# Minibinder variants against an ArnR1-like winged helix-turn-helix protein

The target is an ArnR1-like winged helix-turn-helix domain-containing protein from Nitrosopumilus.

Target sequence: MYERSKHPRKGKYLNYEKIILEFLIKQEDDVTAVTIRIHTKISKSSFYEVLGRLRYYGYVDWIGEPQDWTSFVGITQKGKNYLKKFLLG

Starting binder sequence: SRRRRARRAMREIADVVSEYERAGREISRETLELIIEGLSAIRNGDERNAPDLDRKIARLRSLSPETSPAERLRVAVAFAEELRERAEQ

Co-folded model of the target and the binder:
């Protein structure tokens, strides 16, 4: 929903969404949140906020507790479609 | 389970560090801090390994802000080998 993307950091979050989804689409399986943070170098607060948004929209499956660095994250088919259609266009 | 996720995360961190070593890449202060945060989360999910992980975390945290990126890599690589071994059982 575009209405939720009116956050003050909309453009920053779009870039982080792209970076995370691009990393995840290359993975064969779910990966830990710690692995994603190391590879993307997104700050802790921005990372969990963006990841929560991706989960809310159904673009990732996030298994585990919020803020748990050992949480497993994987891209969904909806997330793949979003990445190809919206973020890369 | 939380323990299984922690062991998988140990393997993933060890693999990331090994990739840096093979590529000849230095580990920045920022990346080292991410590794420490990841290890802290792993020890919370794996009580059996927590004492050893706490010792490793304390060692990494004792590195001064002036420690060279090359020295950080050497310390992290030594710990990655031990993490991989523990993740195997």
């Amino acid at each position: 929903m575009y209405e939720r993307s009116k956050h003050p950091r909309k453009g920053k979050y779009l870039n982080y969404e792209k970076i995370i989804l691009e990393f995840l689409i290359k993975q064969e399986d779910d990966v830990t949140a710690v692995t994603i943070r190391i590879h993307t170098k997104i700050s802790k607060s921005s990372f969990y906020e963006v990841l929560g948004r991706l989960r809310y929209y159904g673009y990732v499956d996030w298994i585990g507790e919020p803020q748990d660095w050992t949480s497993f994250v994987g891209i969904t088919q909806k997330g793949k479609n979003y990445l190809k259609k919206f973020l890369l266009g | 389970s939380r323990r299984r996720r922690a062991r998988r995360a140990m393997r993933e961190i060890a693999d990331v560090v090994s990739e840096y070593e093979r590529a000849g890449r230095e580990i920045s202060r920022e990346t080292l801090e991410l590794i420490i945060e990841g290890l802290s989360a792993i020890r919370n999910g794996d009580e059996r390994n927590a004492p050893d992980l706490d010792r490793k975390i304390a060692r990494l945290r004792s590195l001064s802000p002036e420690t060279s990126p090359a020295e950080r890599l050497r310390v992290a690589v030594a710990f990655a080998e031990e993490l991989r071994e523990r993740a195997e059982q």

All structures here are computed models of target and binder, and all binding outcomes are predictions rather than measurements.

## Ile42→His

Ile42, in the binder's second helix, grazes target Thr70. Is histidine here likely to harm binding?

No, it is predicted to be about neutral, and the starting design remains the baseline. His42 finds no steady partner and the binder shifts. Binder Ala9 and Met10 reach target Trp69, while binder Arg8 loses target Asp30 and Phe72. These gains and losses may roughly cancel.

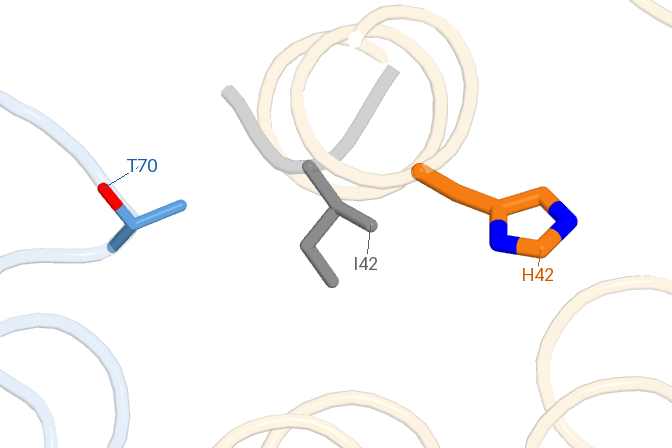
Ile42→His near target Thr70, with the old side chain in gray, the new one in orange and target residues in blue. Dashes in these pictures mark polar contacts in a single prediction; a bond that most other predictions lack is treated as absent in the text.

## Glu37→Asp

Binder Glu37, also in helix 2, forms a salt bridge with target Arg37 and rests against target Trp69. Imagine a variant that differs only by aspartate here. How would its affinity compare?

Its predicted affinity is far higher, and it becomes the baseline. Asp37 keeps the salt bridge but leaves Trp69. In helix 1, binder Arg5 now pairs with target Asp68 and lies against target Gly64 and Thr70. The shorter acid probably preserves the charge pairing while letting the binder seat more closely.

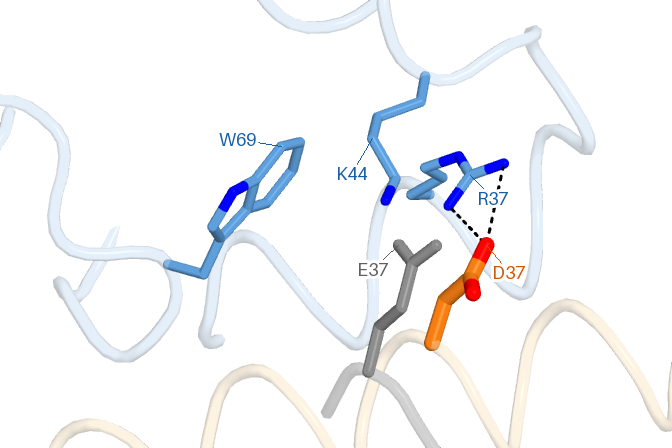
Glu37→Asp with target Arg37, Lys44 and Trp69.

## Leu34→Ala

Leu34 in binder helix 2 lies against target Arg37, Ile38 and Lys41. Is binding tighter or looser with alanine?

Much looser, the model predicts, so leucine stays. Of those partners, Ala34 reaches only Arg37, and binder Ile13 also loses target Ile38. Binder Asp37 picks up target Lys44 and Trp69, apparently without compensating. A methyl group is probably too small to cover the nonpolar surface formed by Ile38 and the stems of the two basic residues.

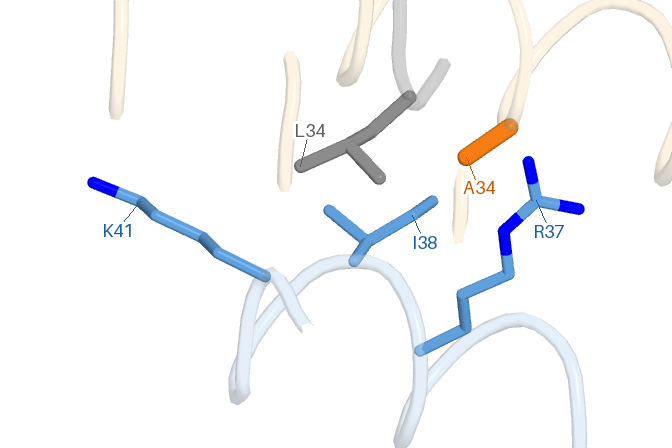
Leu34→Ala with target Arg37, Ile38 and Lys41.

## Val16→Ile/Leu63→Ile

Val16 in binder helix 1 only brushes target Ile38 and His39, and binder Leu63, in a loop, has no steady target contact. Consider isoleucine at both. Does it raise, lower or preserve binding?

It raises predicted binding, and both replacements join Asp37 in the baseline. Ile16 now sits against Ile38 and His39, and binder Ile35 also meets target Ile38. Ile63 stays clear of the target. An extra carbon filling space at position 16 is a plausible reason, but neither replacement is tested alone.

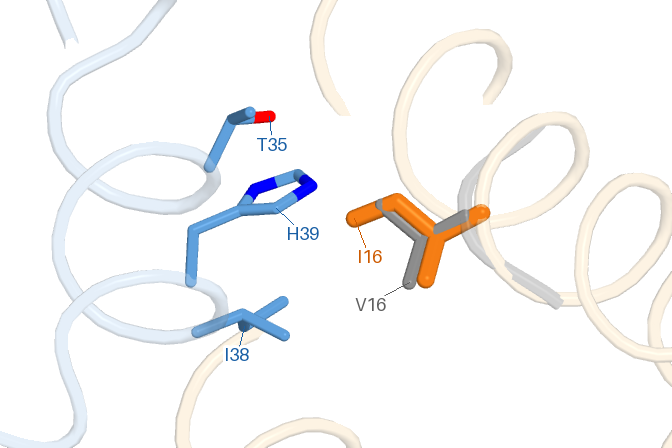
Val16→Ile with target Thr35, Ile38 and His39.

## Ala14→Gly/Arg29→Ala

Binder Ala14 in helix 1 and Arg29 in helix 2 have no lasting contact with the target. In the model, does this pair of replacements tighten or loosen the complex?

It loosens it greatly, and the baseline stands. Neither new residue engages the target, yet binder Glu12 loses target Val31 and binder Ile35 loses target Ile38. Glycine's flexibility may unsettle helix 1, though its effect cannot be separated from that of losing the arginine.

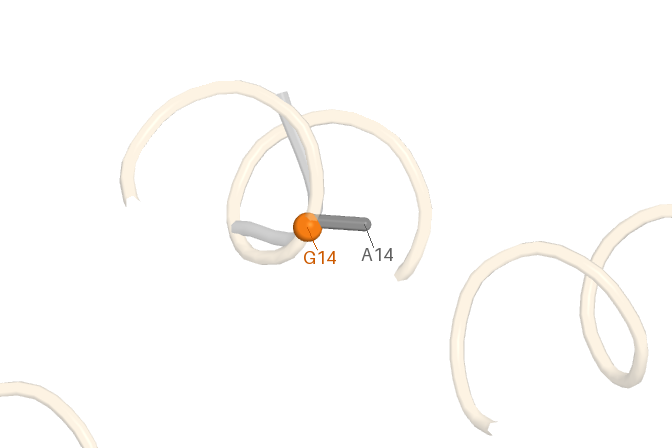
Ala14→Gly, with no target residue close enough to draw.

## Leu34→Ala alongside Ile16 and Ile63

In the current baseline, binder Leu34 still covers target Arg37, Ile38 and Lys41. Is alanine likely to be harmful in this setting?

Yes, the predicted loss is again large, and leucine is kept. Ala34 retains only Arg37. In binder helix 1, Ile16 gains target Thr35, but Arg5, Ala9 and Glu12 lose target Thr70, Thr32 and Val31, respectively. Leu34 thus seems to help position the neighboring helix too.

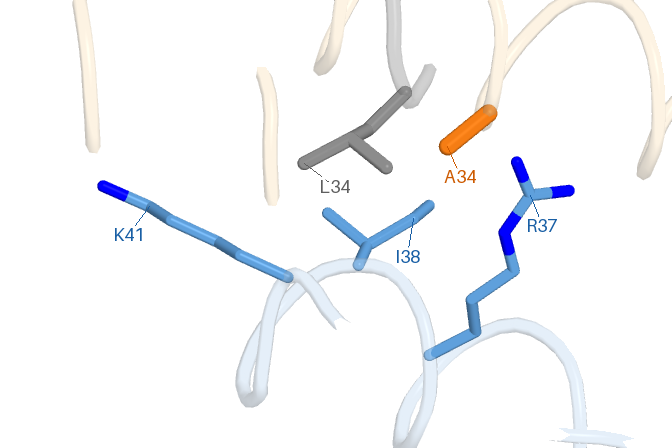
Leu34→Ala with target Arg37, Ile38 and Lys41.

## Ile35→Tyr/Ala41→Gly

In binder helix 2, Ile35 rests on target Ile38, and Ala41 lightly touches target Val34 and Trp69. How would affinity compare with tyrosine and glycine in their places?

It is predicted to be far lower, so neither is adopted. The model finds no reliable binding arrangement, leaving no new contacts to interpret. The aromatic ring might crowd the interface, or glycine might weaken the helix.

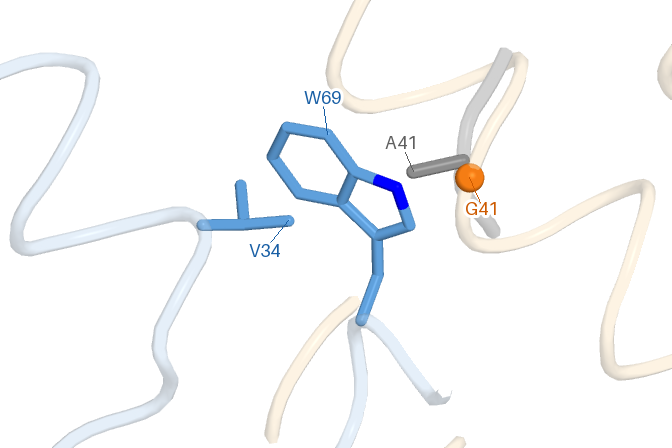
Ala41→Gly with target Val34 and Trp69.

## Leu34→Ala/Glu82→Arg

This variant trims binder Leu34, which meets target Arg37, Ile38 and Lys41, and reverses the charge of binder Glu82, which sits in helix 4 without a target partner. Tighter or looser?

Far looser in the prediction, and the baseline is unchanged. Ala34 keeps Arg37 and Ile38 but loses Lys41, and binder Arg5 no longer pairs with target Asp68. Arg82 makes no steady contact. Leu34→Ala is costly by itself, so this says little about position 82.

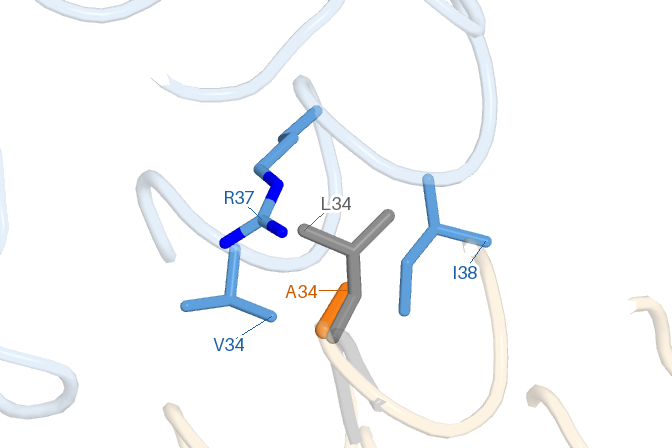
Leu34→Ala with target Val34, Arg37 and Ile38, the old binder laid onto the new pose.

## Gly24→Asp

Gly24 lies in a binder loop and makes no steady contact with the target. Consider aspartate here. Does it raise, lower or preserve binding?

It preserves predicted binding, and with no clear gain the baseline keeps glycine. Asp24 does not engage the target either. The loop probably has room to leave the new charge in solvent.

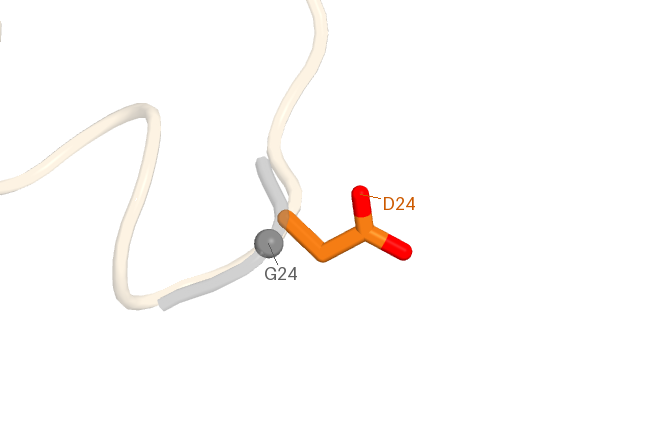
Gly24→Asp, with no target residue within drawing range.

## Thr31→Gln

Thr31 in binder helix 2 makes only glancing contact with target Lys41. Does glutamine tighten or loosen the modeled complex?

It loosens it, so threonine remains. Gln31 does form a hydrogen bond to the backbone of target Ile38, so the contacts alone do not explain the loss. Pinning down a long polar side chain and displacing its water may cost more than the bond returns.

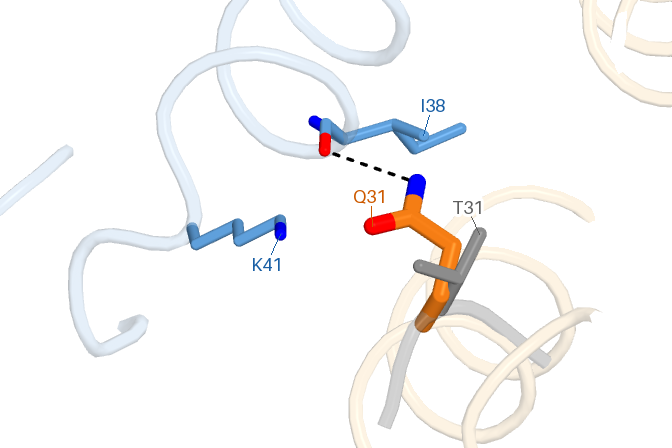
Thr31→Gln with target Ile38 and Lys41.

## Leu34→Ala/Ala41→Ser

Binder Leu34 spans target Arg37, Ile38 and Lys41, while binder Ala41 skims target Val34 and Trp69. Is replacing both likely to harm binding?

Yes, predicted binding falls, though less than with Leu34→Ala alone, and the baseline holds. Ala34 keeps only Arg37. Ser41 hydrogen-bonds to the backbone of target Gln67 and Trp69 and nestles against target Asp68 and Trp69. These contacts with the target's loop may partly offset the missing leucine.

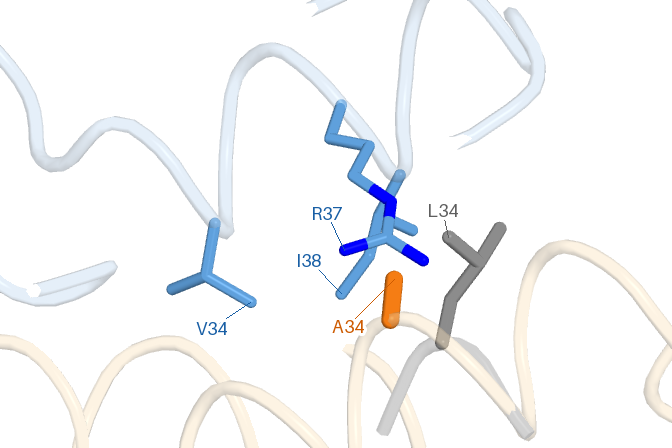
Leu34→Ala with target Val34, Arg37 and Ile38, the old binder superimposed on the new pose.

## Asp15→Glu/Leu34→Ala

Asp15 in binder helix 1 has no steady target partner, whereas binder Leu34 touches target Arg37, Ile38 and Lys41. Imagine lengthening the acid and shortening the leucine. How would affinity compare?

The computed affinity is much lower, and both are set aside. Glu15 finds no partner, Ala34 holds only Ile38, and binder Arg5 slips off target Gly64 and Thr70. The loss of leucine could account for the whole decline.

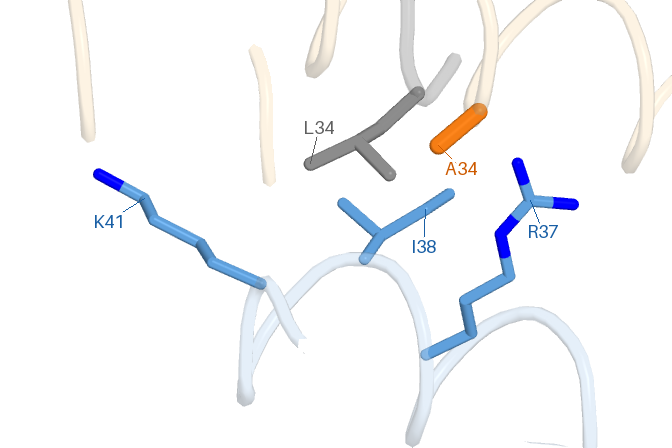
Leu34→Ala with target Arg37, Ile38 and Lys41.

## Ala41→Ser

Here binder Ala41, at the edge of target Val34 and Trp69, changes while binder Leu34 stays in place. Tighter or looser?

Much looser by prediction, so alanine stays. Ser41 touches Trp69 but lacks the backbone hydrogen bonds it makes alongside Ala34, and binder Arg5 loses target Gly64. With leucine present, the hydroxyl may be unable to reach those partners, leaving a polar group unsatisfied beside a nonpolar surface. A replacement's value can depend on the residues around it.

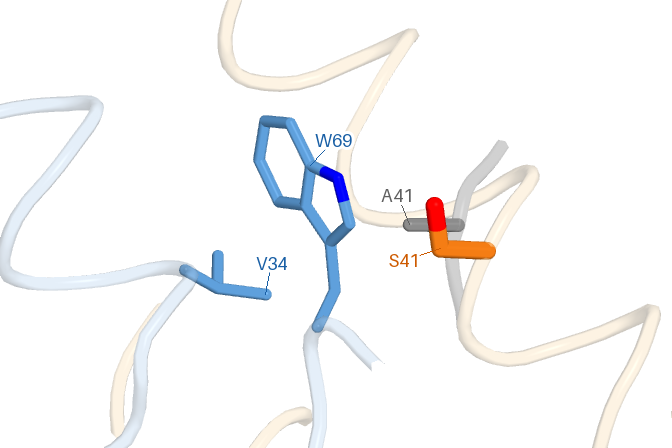
Ala41→Ser with target Val34 and Trp69.

## Arg8→Glu

Arg8 in binder helix 1 forms a salt bridge with target Asp30, hydrogen-bonds to its backbone and lies on target Phe72. Consider reversing its charge. Does that raise, lower or preserve binding?

It lowers predicted binding sharply, and arginine is retained. Glu8 still touches Phe72 but loses both links to Asp30. The likely cause is that an acid can neither pair with aspartate nor donate the hydrogen bond, and may repel it instead.

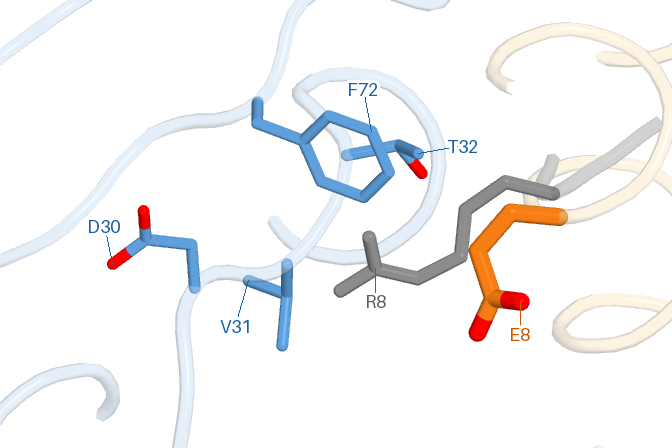
Arg8→Glu with target Asp30, Val31, Thr32 and Phe72.

## Ile13→Leu

Ile13 in binder helix 1 fits against target Val34 and Ile38. In the model, does its isomer leucine tighten or loosen the complex?

It loosens it considerably, and the baseline keeps isoleucine. Leu13 leaves Val34 and only grazes Ile38, which binder Ile35 also loses. Both side chains are nonpolar and equal in size, so shape probably decides: isoleucine branches nearer the backbone, where this patch seems to need the bulk.

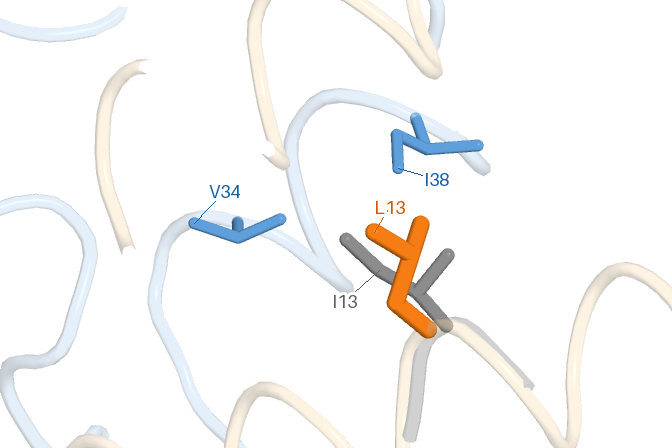
Ile13→Leu with target Val34 and Ile38.

## Ala9→Leu

Ala9 in binder helix 1 tucks against target Thr32 and Thr70. Is leucine likely to be harmful here?

Yes, the model predicts severe harm, and alanine stays. No dependable pose emerges for this variant. The helix probably passes so close to the two threonines that leucine cannot fit without pushing the proteins apart.

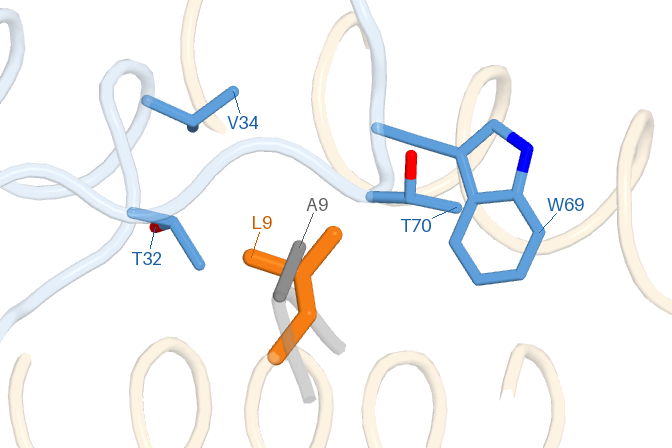
Ala9→Leu with target Thr32, Val34, Trp69 and Thr70.

## Ile27→Val

Binder Ile27 lies in the loop before helix 2, without steady target contact. How would affinity compare with valine as the only change?

It is expected to be lower, so isoleucine is kept. Val27 has no target partner either, but binder Ile35 loses target Ile38 while binder Ile16 gains target Thr35. The contacts give no direct explanation, although a smaller residue could alter how the binder's helices sit together.

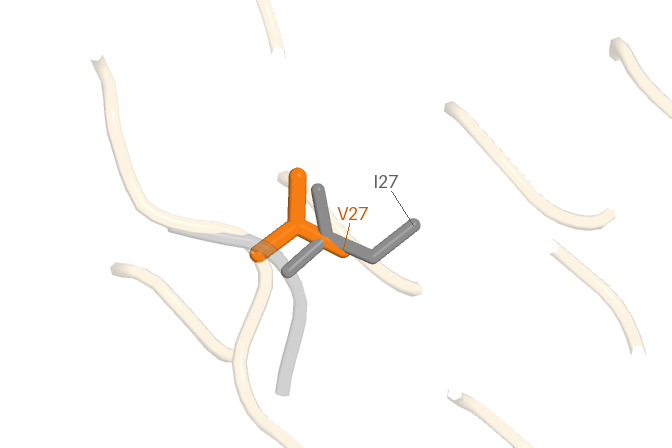
Ile27→Val, with no target residue near enough to show.

## Arg11→Tyr/Glu82→Arg

Neither Arg11 in binder helix 1 nor Glu82 in binder helix 4 has a steady hold on the target. Tighter or looser with tyrosine and arginine?

The prediction is far looser, and the baseline stands. Neither new side chain engages the target, and binder Ile35 comes away from target Ile38. That hardly explains so large a loss, and the blame cannot be assigned to either replacement.

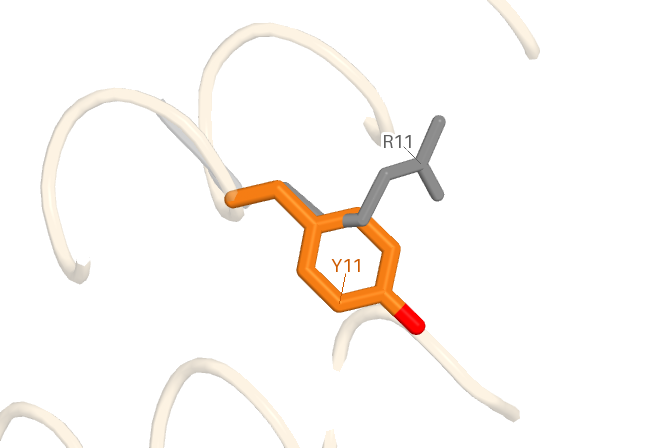
Arg11→Tyr, with no target residue close enough to draw.

## Arg25→Glu/Leu34→Ala

Binder Arg25 is a loop residue with no steady target contact in the baseline, and binder Leu34 rests on target Arg37, Ile38 and Lys41. Consider replacing both. Does this raise, lower or preserve binding?

It greatly lowers predicted binding, and neither is carried forward. Glu25 finds no partner, and Ala34 keeps only Arg37. Binder Arg5 loses target Gly64 and Thr70, and binder Ala9 loses target Thr32. The resemblance to other Ala34 variants suggests that the missing leucine is the main cause.

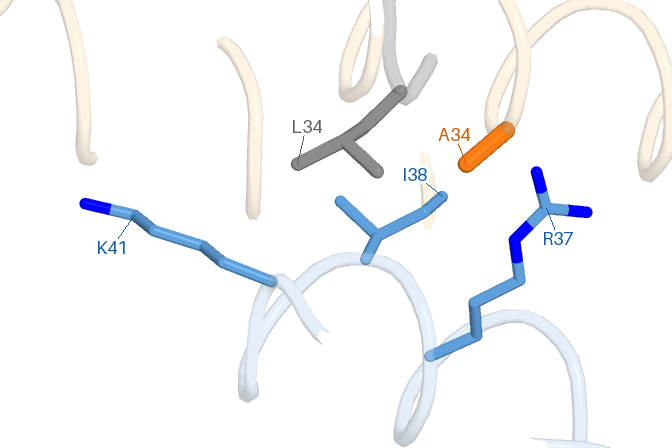
Leu34→Ala with target Arg37, Ile38 and Lys41.

## The final design

The best design overall carries Val16→Ile/Glu37→Asp/Leu63→Ile. Its interface is modeled with confidence, and it is predicted to bind far better than the starting design.

Final binder sequence: SRRRRARRAMREIADIVSEYERAGREISRETLELIIDGLSAIRNGDERNAPDLDRKIARLRSISPETSPAERLRVAVAFAEELRERAEQ

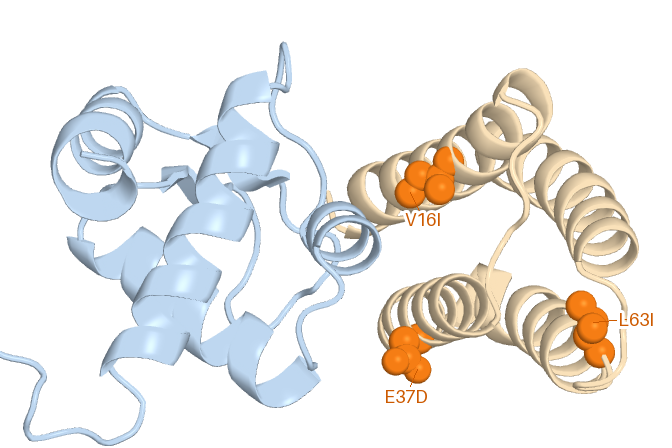
The final complex, with the target in pale blue, the binder in pale orange and side chains that differ from the start as orange spheres.

## What this target wants from a binder

The predictions favor closely fitted nonpolar side chains around target Ile38. Binder Leu34 covers it along with target Arg37 and Lys41, and binder Ile13 bridges it to target Val34. Binder Ile16 and Ile35 complete the patch, although neither is tested alone. Binder positions 9 and 41 do best as alanine among the residues tried.

Around this patch, the models favor complementary charges: a short acid at binder position 37 for target Arg37, and arginine at binder position 8 for target Asp30. In the final model, binder Arg2 pairs with target Glu65 and Asp68, binder Arg5 also pairs with Asp68, and binder Glu12 hydrogen-bonds to target Thr32 and Thr35. These supporting residues are never varied.

The predictions argue against shrinking binder Leu34, changing Ile13 to leucine, enlarging Ala9 or reversing the charge of Arg8. They also disfavor glutamine at binder position 31 and serine at 41 while Leu34 is present. Positions away from the target call for care as well: the binder tolerates Gly24→Asp, but Ile27→Val and the paired replacements at 14/29 and 11/82 all weaken predicted binding.